Mutations in an antibody Fv designed against a Bacillaceae DUF1871 protein

The target is a DUF1871 family protein from Bacillaceae: MKRLALPIVTKHINQWDPEYLLELGAPDDEYEYEIKQIVKAVLESKDEIEVAEAIQDTFRRAFDREYDYEECHTIAAKIWKELYE

The starting Fv, with VH and VL each numbered sequentially: VH: EVQLQESGPSLVKPSQTLSLTCSVTGDSVARASWSWIRKFPGNKLEYMGYIRIRGITHYHPSLKSRISITRDTSKNQYYLQLNSVTTEDTATYYCARSNLLYWGQGTSVTVSS VL: DIVLTQSPATLSVTPGDSVSLSCRASQSIDDDVHWYQQKSHESPRLLIKYADELLSGIPSRFSGSGSGTDFTLSINSVETEDFGMYFCQQRYEEIGTFGGGTKLEIK

Predicted starting complex, target first:
Amino acid sequence: MKRLALPIVTKHINQWDPEYLLELGAPDDEYEYEIKQIVKAVLESKDEIEVAEAIQDTFRRAFDREYDYEECHTIAAKIWKELYE
Amino acid sequence: EVQLQESGPSLVKPSQTLSLTCSVTGDSVARASWSWIRKFPGNKLEYMGYIRIRGITHYHPSLKSRISITRDTSKNQYYLQLNSVTTEDTATYYCARSNLLYWGQGTSVTVSS
Amino acid sequence: DIVLTQSPATLSVTPGDSVSLSCRASQSIDDDVHWYQQKSHESPRLLIKYADELLSGIPSRFSGSGSGTDFTLSINSVETEDFGMYFCQQRYEEIGTFGGGTKLEIK
């Protein structure tokens, strides 16, 4: 399950790019630590709401600002659907 | 081709601040994360910390009270400051891009009276 | 702190020998172990990431294995250019720690 989750989470987080780091030319592994935290959360979560909260919390801790819940939920839903549905 | 080069003093007295510069060519300091690593006598490596694209820093817990990593994107440089050094801070200091694929050559720093 | 213990501290071999270097973690770190080579007067060079993913340009005689707490770097038929220091690193934590290194030297 972890082996399947990592590429799925990586794809959706990198496409989301909420800090515009990849758009500005950062390497493809710029969010690697955040992605690893979200993978752990995805494998332990009951639903996409918990994943959305984990995305929000992970990025708040990493970049020291608040993230919109509905935006995080959109990403969480894409991850959850591809992984579990 | 990404290249990094450390510069700074080779000798620092105990209790002083160690200040090092990493000059980067072939990449923009503004657009990546950048690390400092040191190698002690006896070949032990320590990952000291890194600075991210928005200037957010992450430090080794044992150094948190006395380390500072900063950058000047207009000069394409980033910096290490380590306060209150002791002889235990004697090491070779490396700058590196945070994915650790590109390293500087290292600069030897001795802390001695 | 996650402690990585590398053994042996020194390994003396003849070119052509095959060797295995050990890295043991104080707690499970999944596959988040990365191996570096450092030759004299050079900077460290990443060889393997995530326990077993060989980087492009690294000779196929190098391989990695392990998961959880026990990890191995293997060199099949050591060549003269392989002598030097080998370090493991965990990146399970945000600030990853290194092992104490294994010196690979000519017998």
């Amino acid at each position: 399950m972890k082996r399947l989750a990592l590429p799925i989470v990586t794809k959706h987080i990198n496409q989301w790019d909420p800090e515009y780091l990849l758009e500005l030319g950062a390497p493809d592994d710029e969010y690697e630590y955040e992605i690893k935290q979200i993978v752990k959360a995805v494998l332990e979560s009951k639903d996409e709401i918990e994943v959305a909260e984990a995305i929000q919390d992970t990025f708040r801790r990493a970049f020291d600002r608040e993230y919109d819940y509905e935006e995080c939920h959109t990403i969480a839903a894409k991850i959850w659907k591809e992984l579990y549905e | 081709e990404v290249q990094l080069q450390e510069s700074g003093p080779s000798l620092v007295k105990p209790s002083q601040t160690l200040s090092l510069t990493c000059s980067v060519t072939g990449d923009s300091v503004a657009r990546a994360s950048w690390s400092w690593i040191r190698k002690f006598p006896g070949n032990k490596l320590e990952y000291m910390g890194y600075i991210r694209i928005r200037g957010i820093t992450h430090y080794h817990p044992s150094l948190k009270s006395r380390i500072s990593i900063t950058r000047d994107t207009s000069k394409n440089q980033y910096y290490l400051q380590l306060n209150s050094v002791t002889t235990e801070d004697t090491a070779t200091y490396y700058c590196a891009r945070s994915n650790l694929l590109y390293w500087g050559q290292g600069t030897s720093v001795t802390v001695s009276s | 702190d996650i402690v990585l213990t590398q053994s042996p501290a020194t390994l003396s071999v003849t070119p052509g020998d095959s060797v295995s270097l050990s890295c043991r973690a104080s707690q499970s770190i999944d596959d988040d172990v990365h191996w570096y080579q450092q030759k004299s007067h050079e900077s460290p060079r990443l060889l393997i990431k995530y326990a077993d993913e060989l980087l492009s340009g690294i000779p196929s005689r190098f391989s990695g294995s392990g998961s959880g707490t026990d990890f191995t770097l293997s060199i099949n038929s050591v060549e003269t250019e392989d002598f030097g220091m080998y370090f493991c690193q965990q990146r399970y934590e945000e600030i990853g720690t290194f092992g104490g290194g294994t010196k690979l030297e000519i017998k």

All structures and changes in binding described here are computed predictions, not measurements.

Round 1. VH N99P and VL E94D enter the starting design, which is the first template. VH N99 in CDR-H3 grazes target D29, and VL E94 in CDR-L3 rests against target Y33. The variant is predicted to bind about as well, and the template stands. The proline only brushes target D29 and E32, while the aspartate keeps the Y33 contact, suggesting that a shorter acid serves equally there.

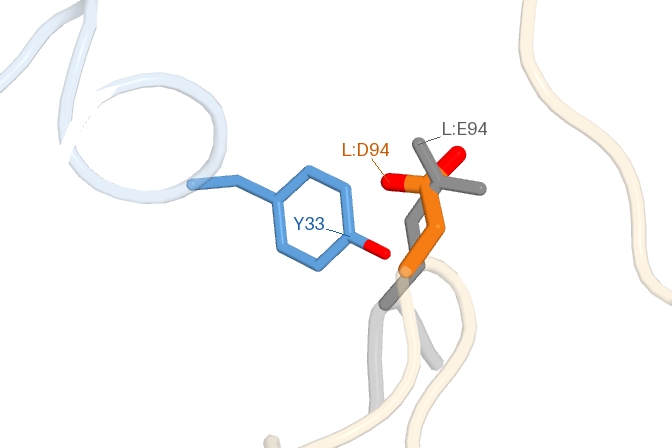
VL E94D beside target Y33, with the old side chain in gray, the new one in orange and the target in blue. The close-ups each come from a single predicted structure, whose polar contacts are dashed; the discussion ignores those that don't recur across predictions.

Round 2. VH R97K exchanges a CDR-H3 arginine that lightly touches target P27. The predicted affinity hardly moves, and the mutation is not kept. Lysine retains the charge and the same marginal contact, which probably explains the tolerance. Elsewhere, VH R31 settles against target L24.

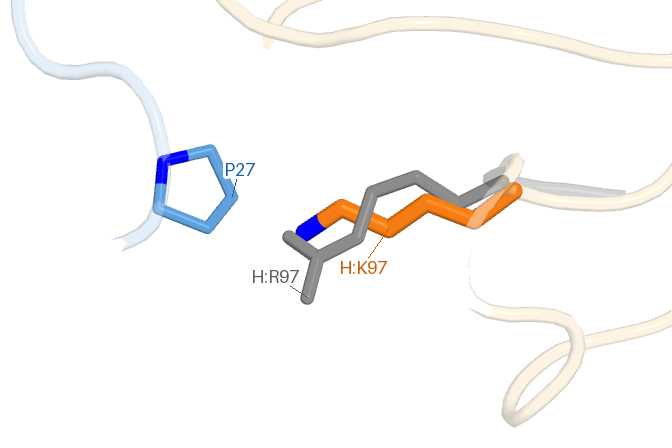
VH R97K beside target P27.

Round 3. VH I53V is paired with VL E93L. VH I53 in CDR-H2 lies against target L21, A26 and E30, whereas VL E93 in CDR-L3 just reaches target Y33. The pair seems not to matter for modelled binding and is dropped. Valine retains only the L21 contact, and leucine stays at the fringe of Y33. Hydrophobic contact with target L21 may be enough at VH 53.

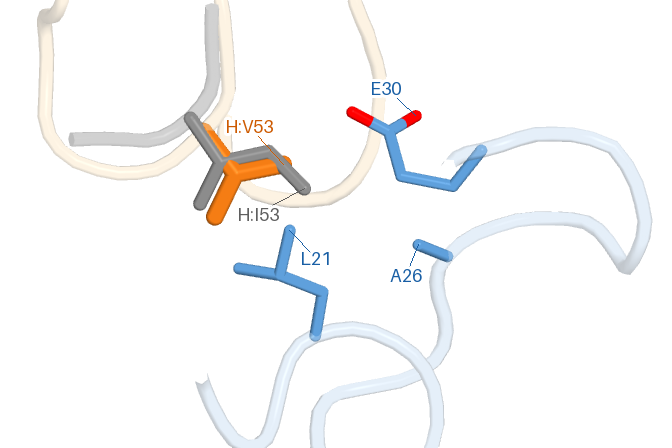
VH I53V with target L21, A26 and E30.

Round 4. VL E94F puts an aromatic ring in place of the glutamate lying against target Y33. This is predicted to disfavor binding, so the template stands. Phenylalanine contacts target Y33, R61 and A62, while VH R31 meets target L24 and VL Y92 gains a hydrogen bond to target K40. These added contacts do not explain the decline. One possibility is that a negative charge suits the neighborhood of target R61 better than a bulky nonpolar group.

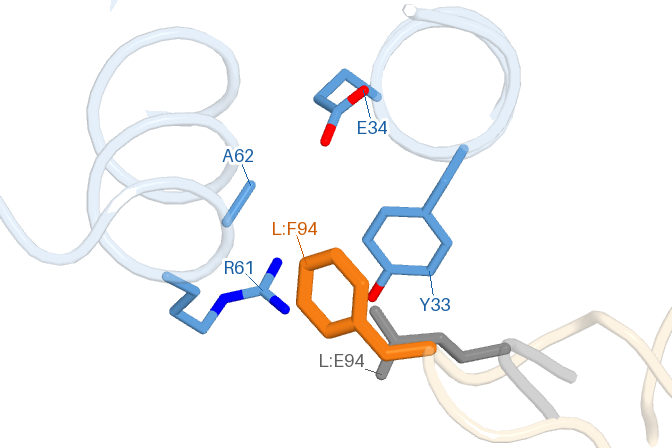
VL E94F with target Y33, E34, R61 and A62.

Round 5. VH I56N replaces a CDR-H2 isoleucine that leans on target F63. The mutation yields a tighter predicted binder, which becomes the template. Asparagine trades the F63 contact for a hydrogen bond to the backbone of target A62, and VL Y50 gains packing against target E32. The amide probably helps by satisfying a backbone polar group, which a hydrocarbon side chain cannot do.

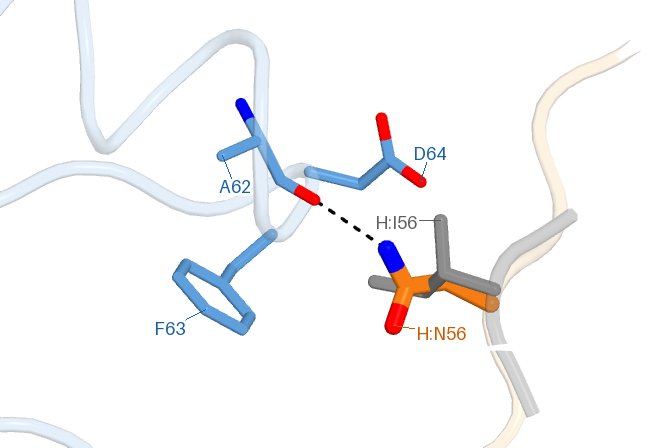
VH I56N with target A62, F63 and D64.

Round 6. VH I53K and VL E93V alter the isoleucine seated on target L21, A26 and E30 and the glutamate grazing target Y33. The variant is predicted to bind far worse and is discarded. No reliable pose emerges, so new contacts cannot be assigned. A charge forced into the largely nonpolar site around target L21 is a plausible cause, although neither mutation is tested alone.

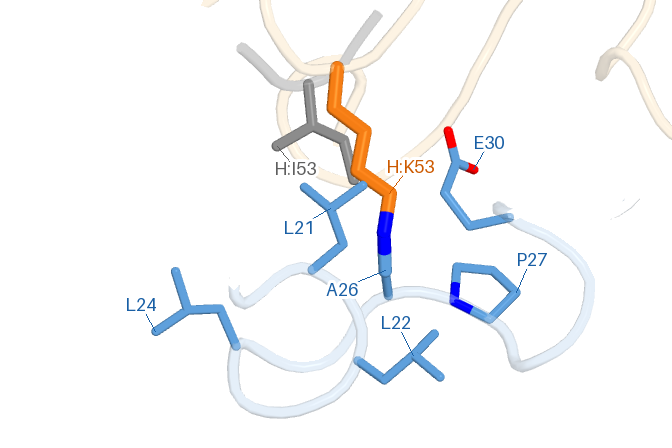
VH I53K with target L21, L22, L24, A26, P27 and E30.

Round 7. VH S33T accompanies VL Y92W. VH S33 in CDR-H1 hydrogen-bonds to target E30, and VL Y92 in CDR-L3 lies along target K40. The computed affinity moves upward, and both mutations join the template. Threonine keeps the hydrogen bond and tryptophan keeps the K40 contact. VL D30 gains packing with target K2, while VL D32 loses packing with target K36. A broader ring over the lysine or a more constrained hydroxyl could each help, but their contributions cannot be separated.

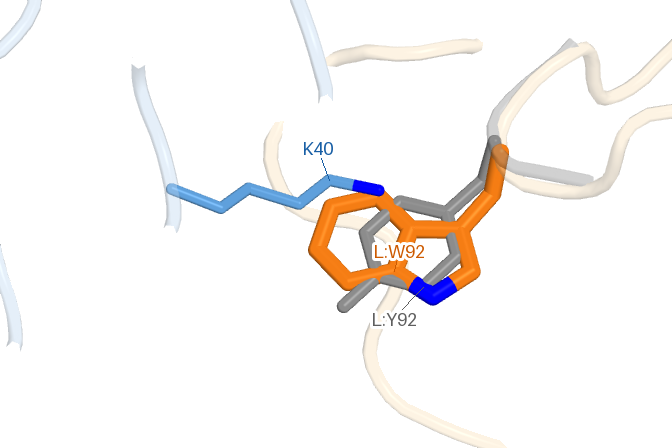
VL Y92W beside target K40.

Round 8. VH N56S shortens the residue hydrogen-bonded to the backbone of target A62. The change seems to hurt predicted binding, and asparagine stays. Serine still makes that bond and also meets target F63. In addition, VH R54 contacts target L21 and VL W92 forms a backbone hydrogen bond with target K40. The contacts do not account for the loss, though asparagine's longer reach may give a better bond geometry.

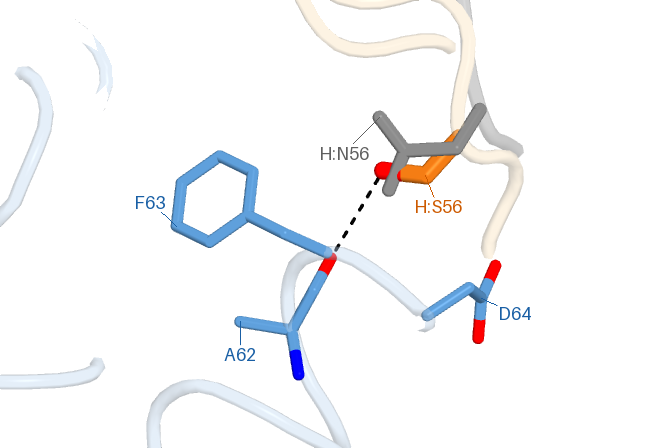
VH N56S with target A62, F63 and D64.

Round 9. VH I53V is now combined with VL W92E. The isoleucine touches target L21, A26 and E30, and the tryptophan covers target K40. The pair strongly disfavors modelled binding and is rejected. Valine loses A26, glutamate forms a salt bridge with K40, and VL D30 loses its packing with target K2. Because VH I53V is tolerated alongside another mutation in round 3, suspicion falls on VL W92E: an exposed salt bridge may be a poor substitute for a ring against the lysine's aliphatic chain.

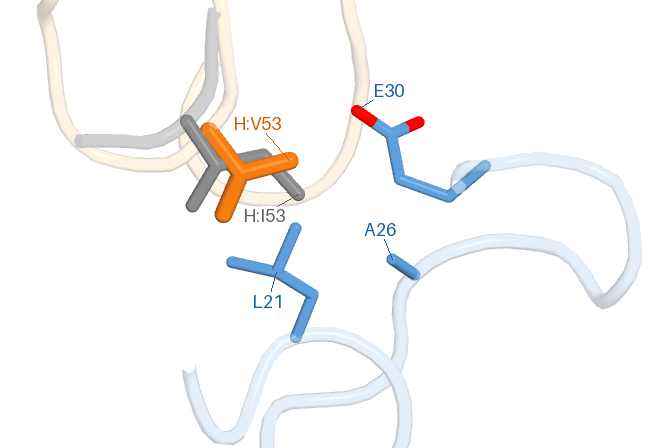
VH I53V beside target L21, A26 and E30.

Round 10. VL Y50D and VL E94I are applied together. VL Y50 in CDR-L2 hydrogen-bonds to target E32 and rests on target K36, while VL E94 has packing and a backbone hydrogen bond with target Y33. The result is a much looser predicted binder, which is not kept. Aspartate pairs with K36 but sits near the like charge of E32, and isoleucine keeps only the packing with Y33. VH N56 and VL K49 gain polar contacts with target D64 and E32, respectively, but backbone hydrogen bonds with target E19 and K36 disappear, as does packing with target K2. Repulsion and lost hydrogen bonds may both contribute.

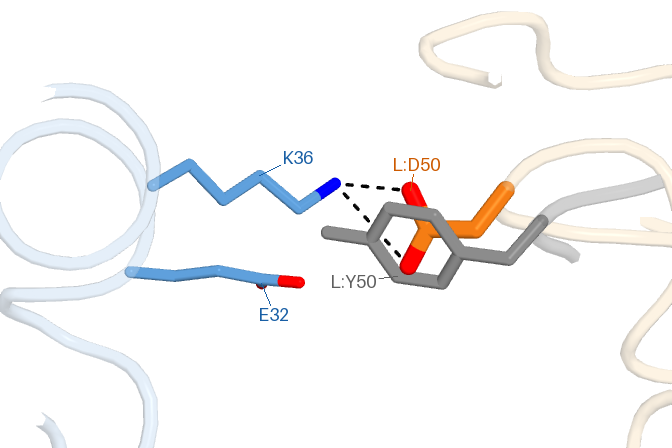
VL Y50D with target E32 and K36.

Round 11. VH T33I and VH R54Y replace the threonine bonded to target E30 and a CDR-H2 arginine that holds target E19 through a salt bridge and a hydrogen bond to its backbone. The variant is expected to bind far worse, and the template stands. It cannot be placed on the target with confidence. Each mutation removes a partner for a target carboxylate, so either or both could be responsible.

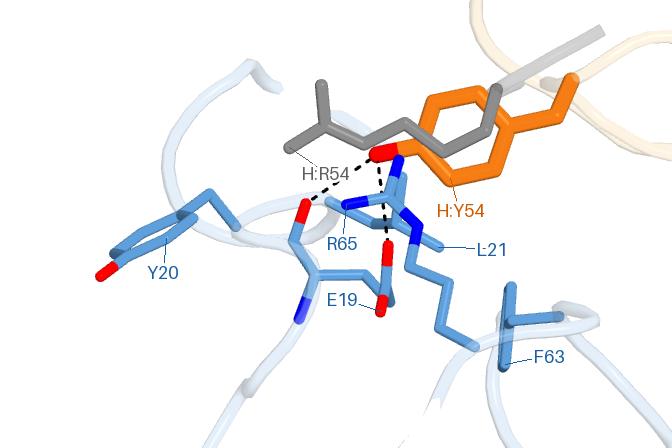
VH R54Y with target E19, Y20, L21, F63 and R65.

Round 12. VH T33M changes only the threonine that hydrogen-bonds to target E30. The predicted affinity moves sharply downward, and threonine is retained. Again there is no dependable pose. Methionine is longer and lacks the hydroxyl shared by serine and threonine, suggesting that this site needs a small hydrogen-bond donor. That reading also fits the isoleucine in round 11.

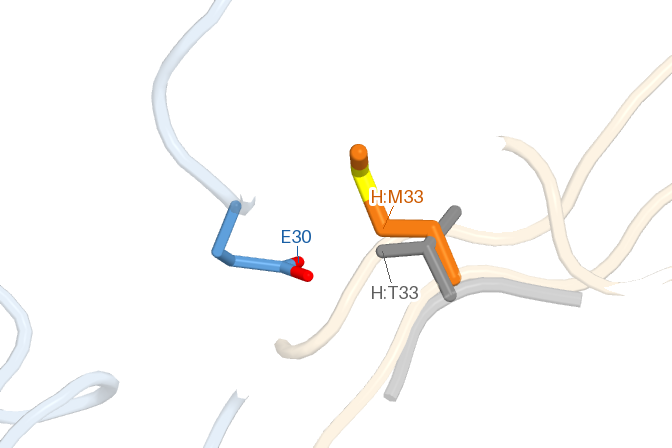
VH T33M beside target E30, with the variant laid onto the template's pose.

Round 13. VL R91Q neutralizes a CDR-L3 arginine that makes a backbone hydrogen bond with target K36 while lying close to its positive charge. The mutation appears to hurt computed binding and is dropped. Glutamine keeps the bond and removes the apparent repulsion. VH R54 gains packing with target E19, while VL D30 loses packing with target K2. The local contacts offer no clear explanation, though arginine may help position the nearby acidic CDR-L1.

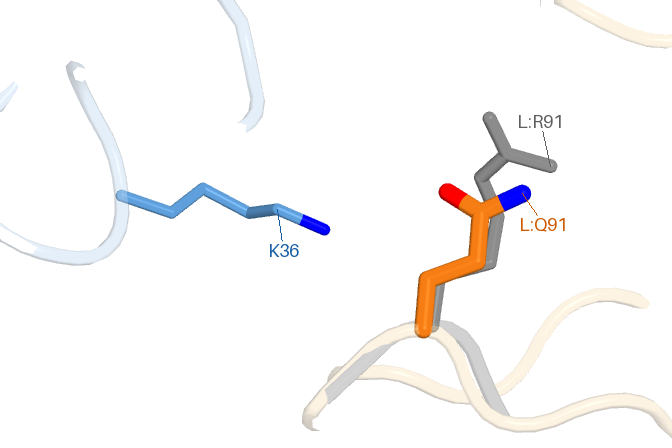
VL R91Q beside target K36.

Round 14. VH N56I restores the starting residue in place of the asparagine bonded to the backbone of target A62. The reversion is predicted to disfavor binding, so asparagine remains. Isoleucine regains target F63 and loses the hydrogen bond, while VL W92 adds a backbone hydrogen bond with target K40. This mirrors round 5 and supports the inference that the amide is worth more here than nonpolar contact.

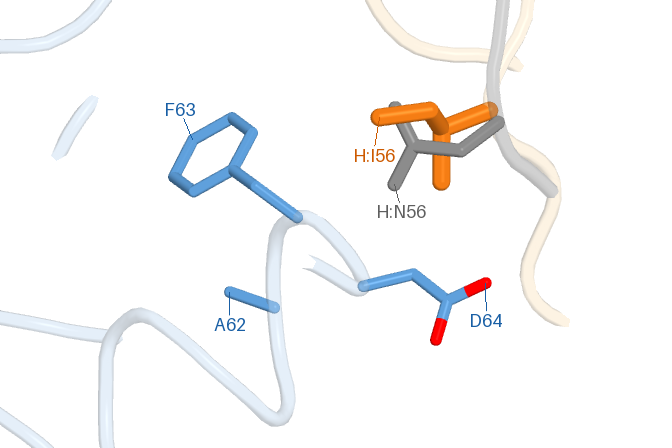
VH N56I with target A62, F63 and D64.

Round 15. VH R52E is paired with VL Y50W. VH R52 in CDR-H2 forms salt bridges with target E30 and E34, bonds to the E30 backbone and lies against target F63. VL Y50 engages target E32 and K36. The pair yields a far looser binder in the prediction and is discarded. The Fv adopts a different pose, with the glutamate just reaching target Y84 and the tryptophan contacting target K2, K40 and L43 and hydrogen-bonding to target E44. Charge reversal beside an acidic patch plausibly upsets the original pose, although the larger ring may contribute.

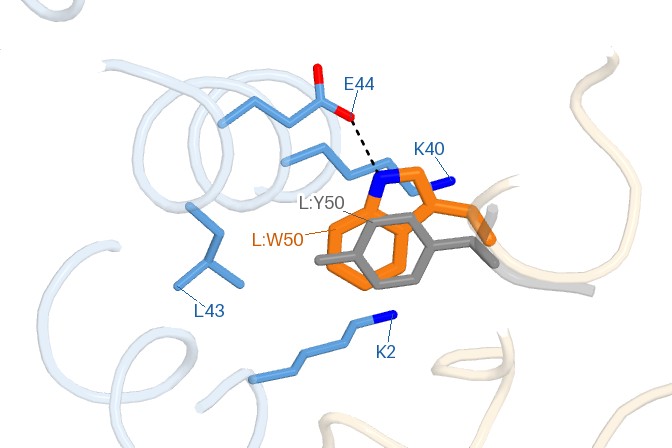
VL Y50W with target K2, K40, L43 and E44, with the template laid onto the variant's pose.

Round 16. VH R31V replaces a CDR-H1 arginine that skims target L24, G25, A26 and P27. The variant is predicted to bind about as well, and the template is unchanged. Valine skims the same stretch, suggesting that neither charge nor length matters much at this peripheral position.

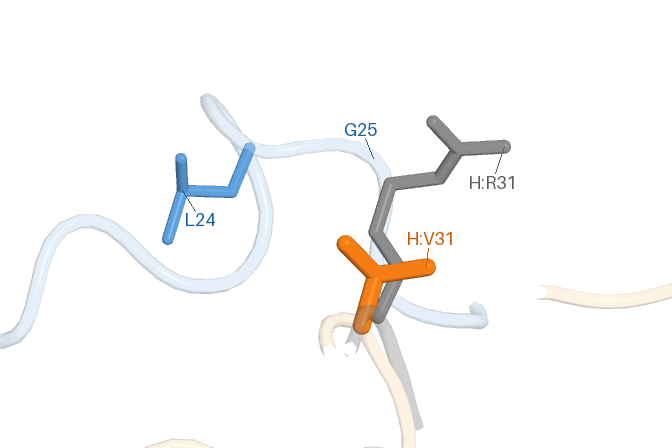
VH R31V with target L24 and G25.

Round 17. VH R31L substitutes leucine for the same arginine at the edge of target residues L24 to P27. The modelled affinity stays about level, and arginine is kept. Leucine settles against target L24, and VH R54 gains contact with target L21. The added packing may be too exposed to contribute much.

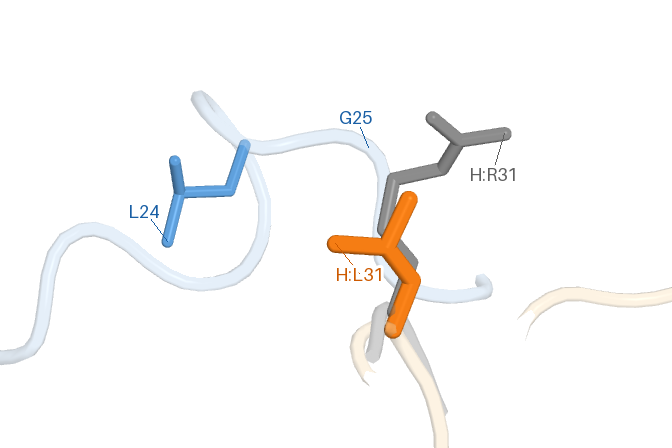
VH R31L with target L24 and G25.

The best design is the template established in round 7, carrying VH S33T, VH I56N and VL Y92W. It is predicted to bind far better than the starting Fv, and its interface is modelled with confidence.

Its sequence: VH: EVQLQESGPSLVKPSQTLSLTCSVTGDSVARATWSWIRKFPGNKLEYMGYIRIRGNTHYHPSLKSRISITRDTSKNQYYLQLNSVTTEDTATYYCARSNLLYWGQGTSVTVSS VL: DIVLTQSPATLSVTPGDSVSLSCRASQSIDDDVHWYQQKSHESPRLLIKYADELLSGIPSRFSGSGSGTDFTLSINSVETEDFGMYFCQQRWEEIGTFGGGTKLEIK

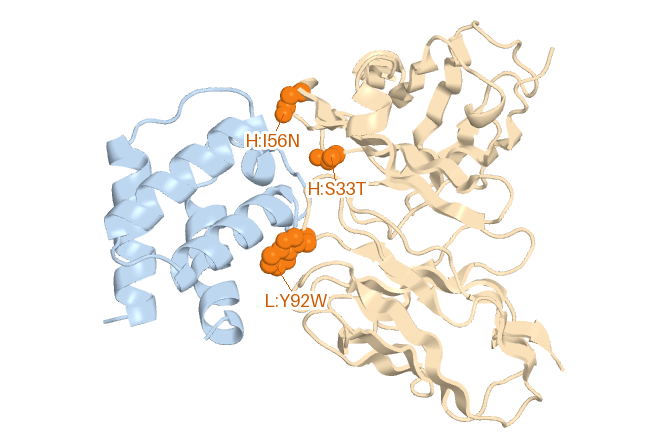
The final complex, with the target in pale blue, the Fv in pale orange and the side chains of VH S33T, VH I56N and VL Y92W as orange spheres.

On the VH side, the predictions favor complementary partners for the target's acids: a small hydroxyl residue at VH 33 for target E30, arginine at VH 52 for target E30 and E34, and arginine at VH 54 for target E19. The case for these arginines rests on their contacts and on paired mutations. VH 53 appears to need a branched nonpolar residue against target L21. At VH 56, asparagine bonded to the backbone of target A62 is preferred over serine or isoleucine.

On the VL side, the predictions favor an aromatic ring at VL 92 over target K40 and tyrosine at VL 50 against target E32 and K36, again on evidence from paired mutations. They also favor arginine at VL 91 and an acidic residue at VL 94 beside target Y33. VL D30, D31 and D32 supply salt bridges to target K2 and K36 but are untested.

The changes tried at VH 31, 97 and 99 offer little predicted gain. The predictions argue against bulky nonpolar residues at VH 33 and probably against a charge at VH 53 or acids at VH 52, VL 50 and VL 92. An extra contact or salt bridge does not by itself improve modelled binding to this target.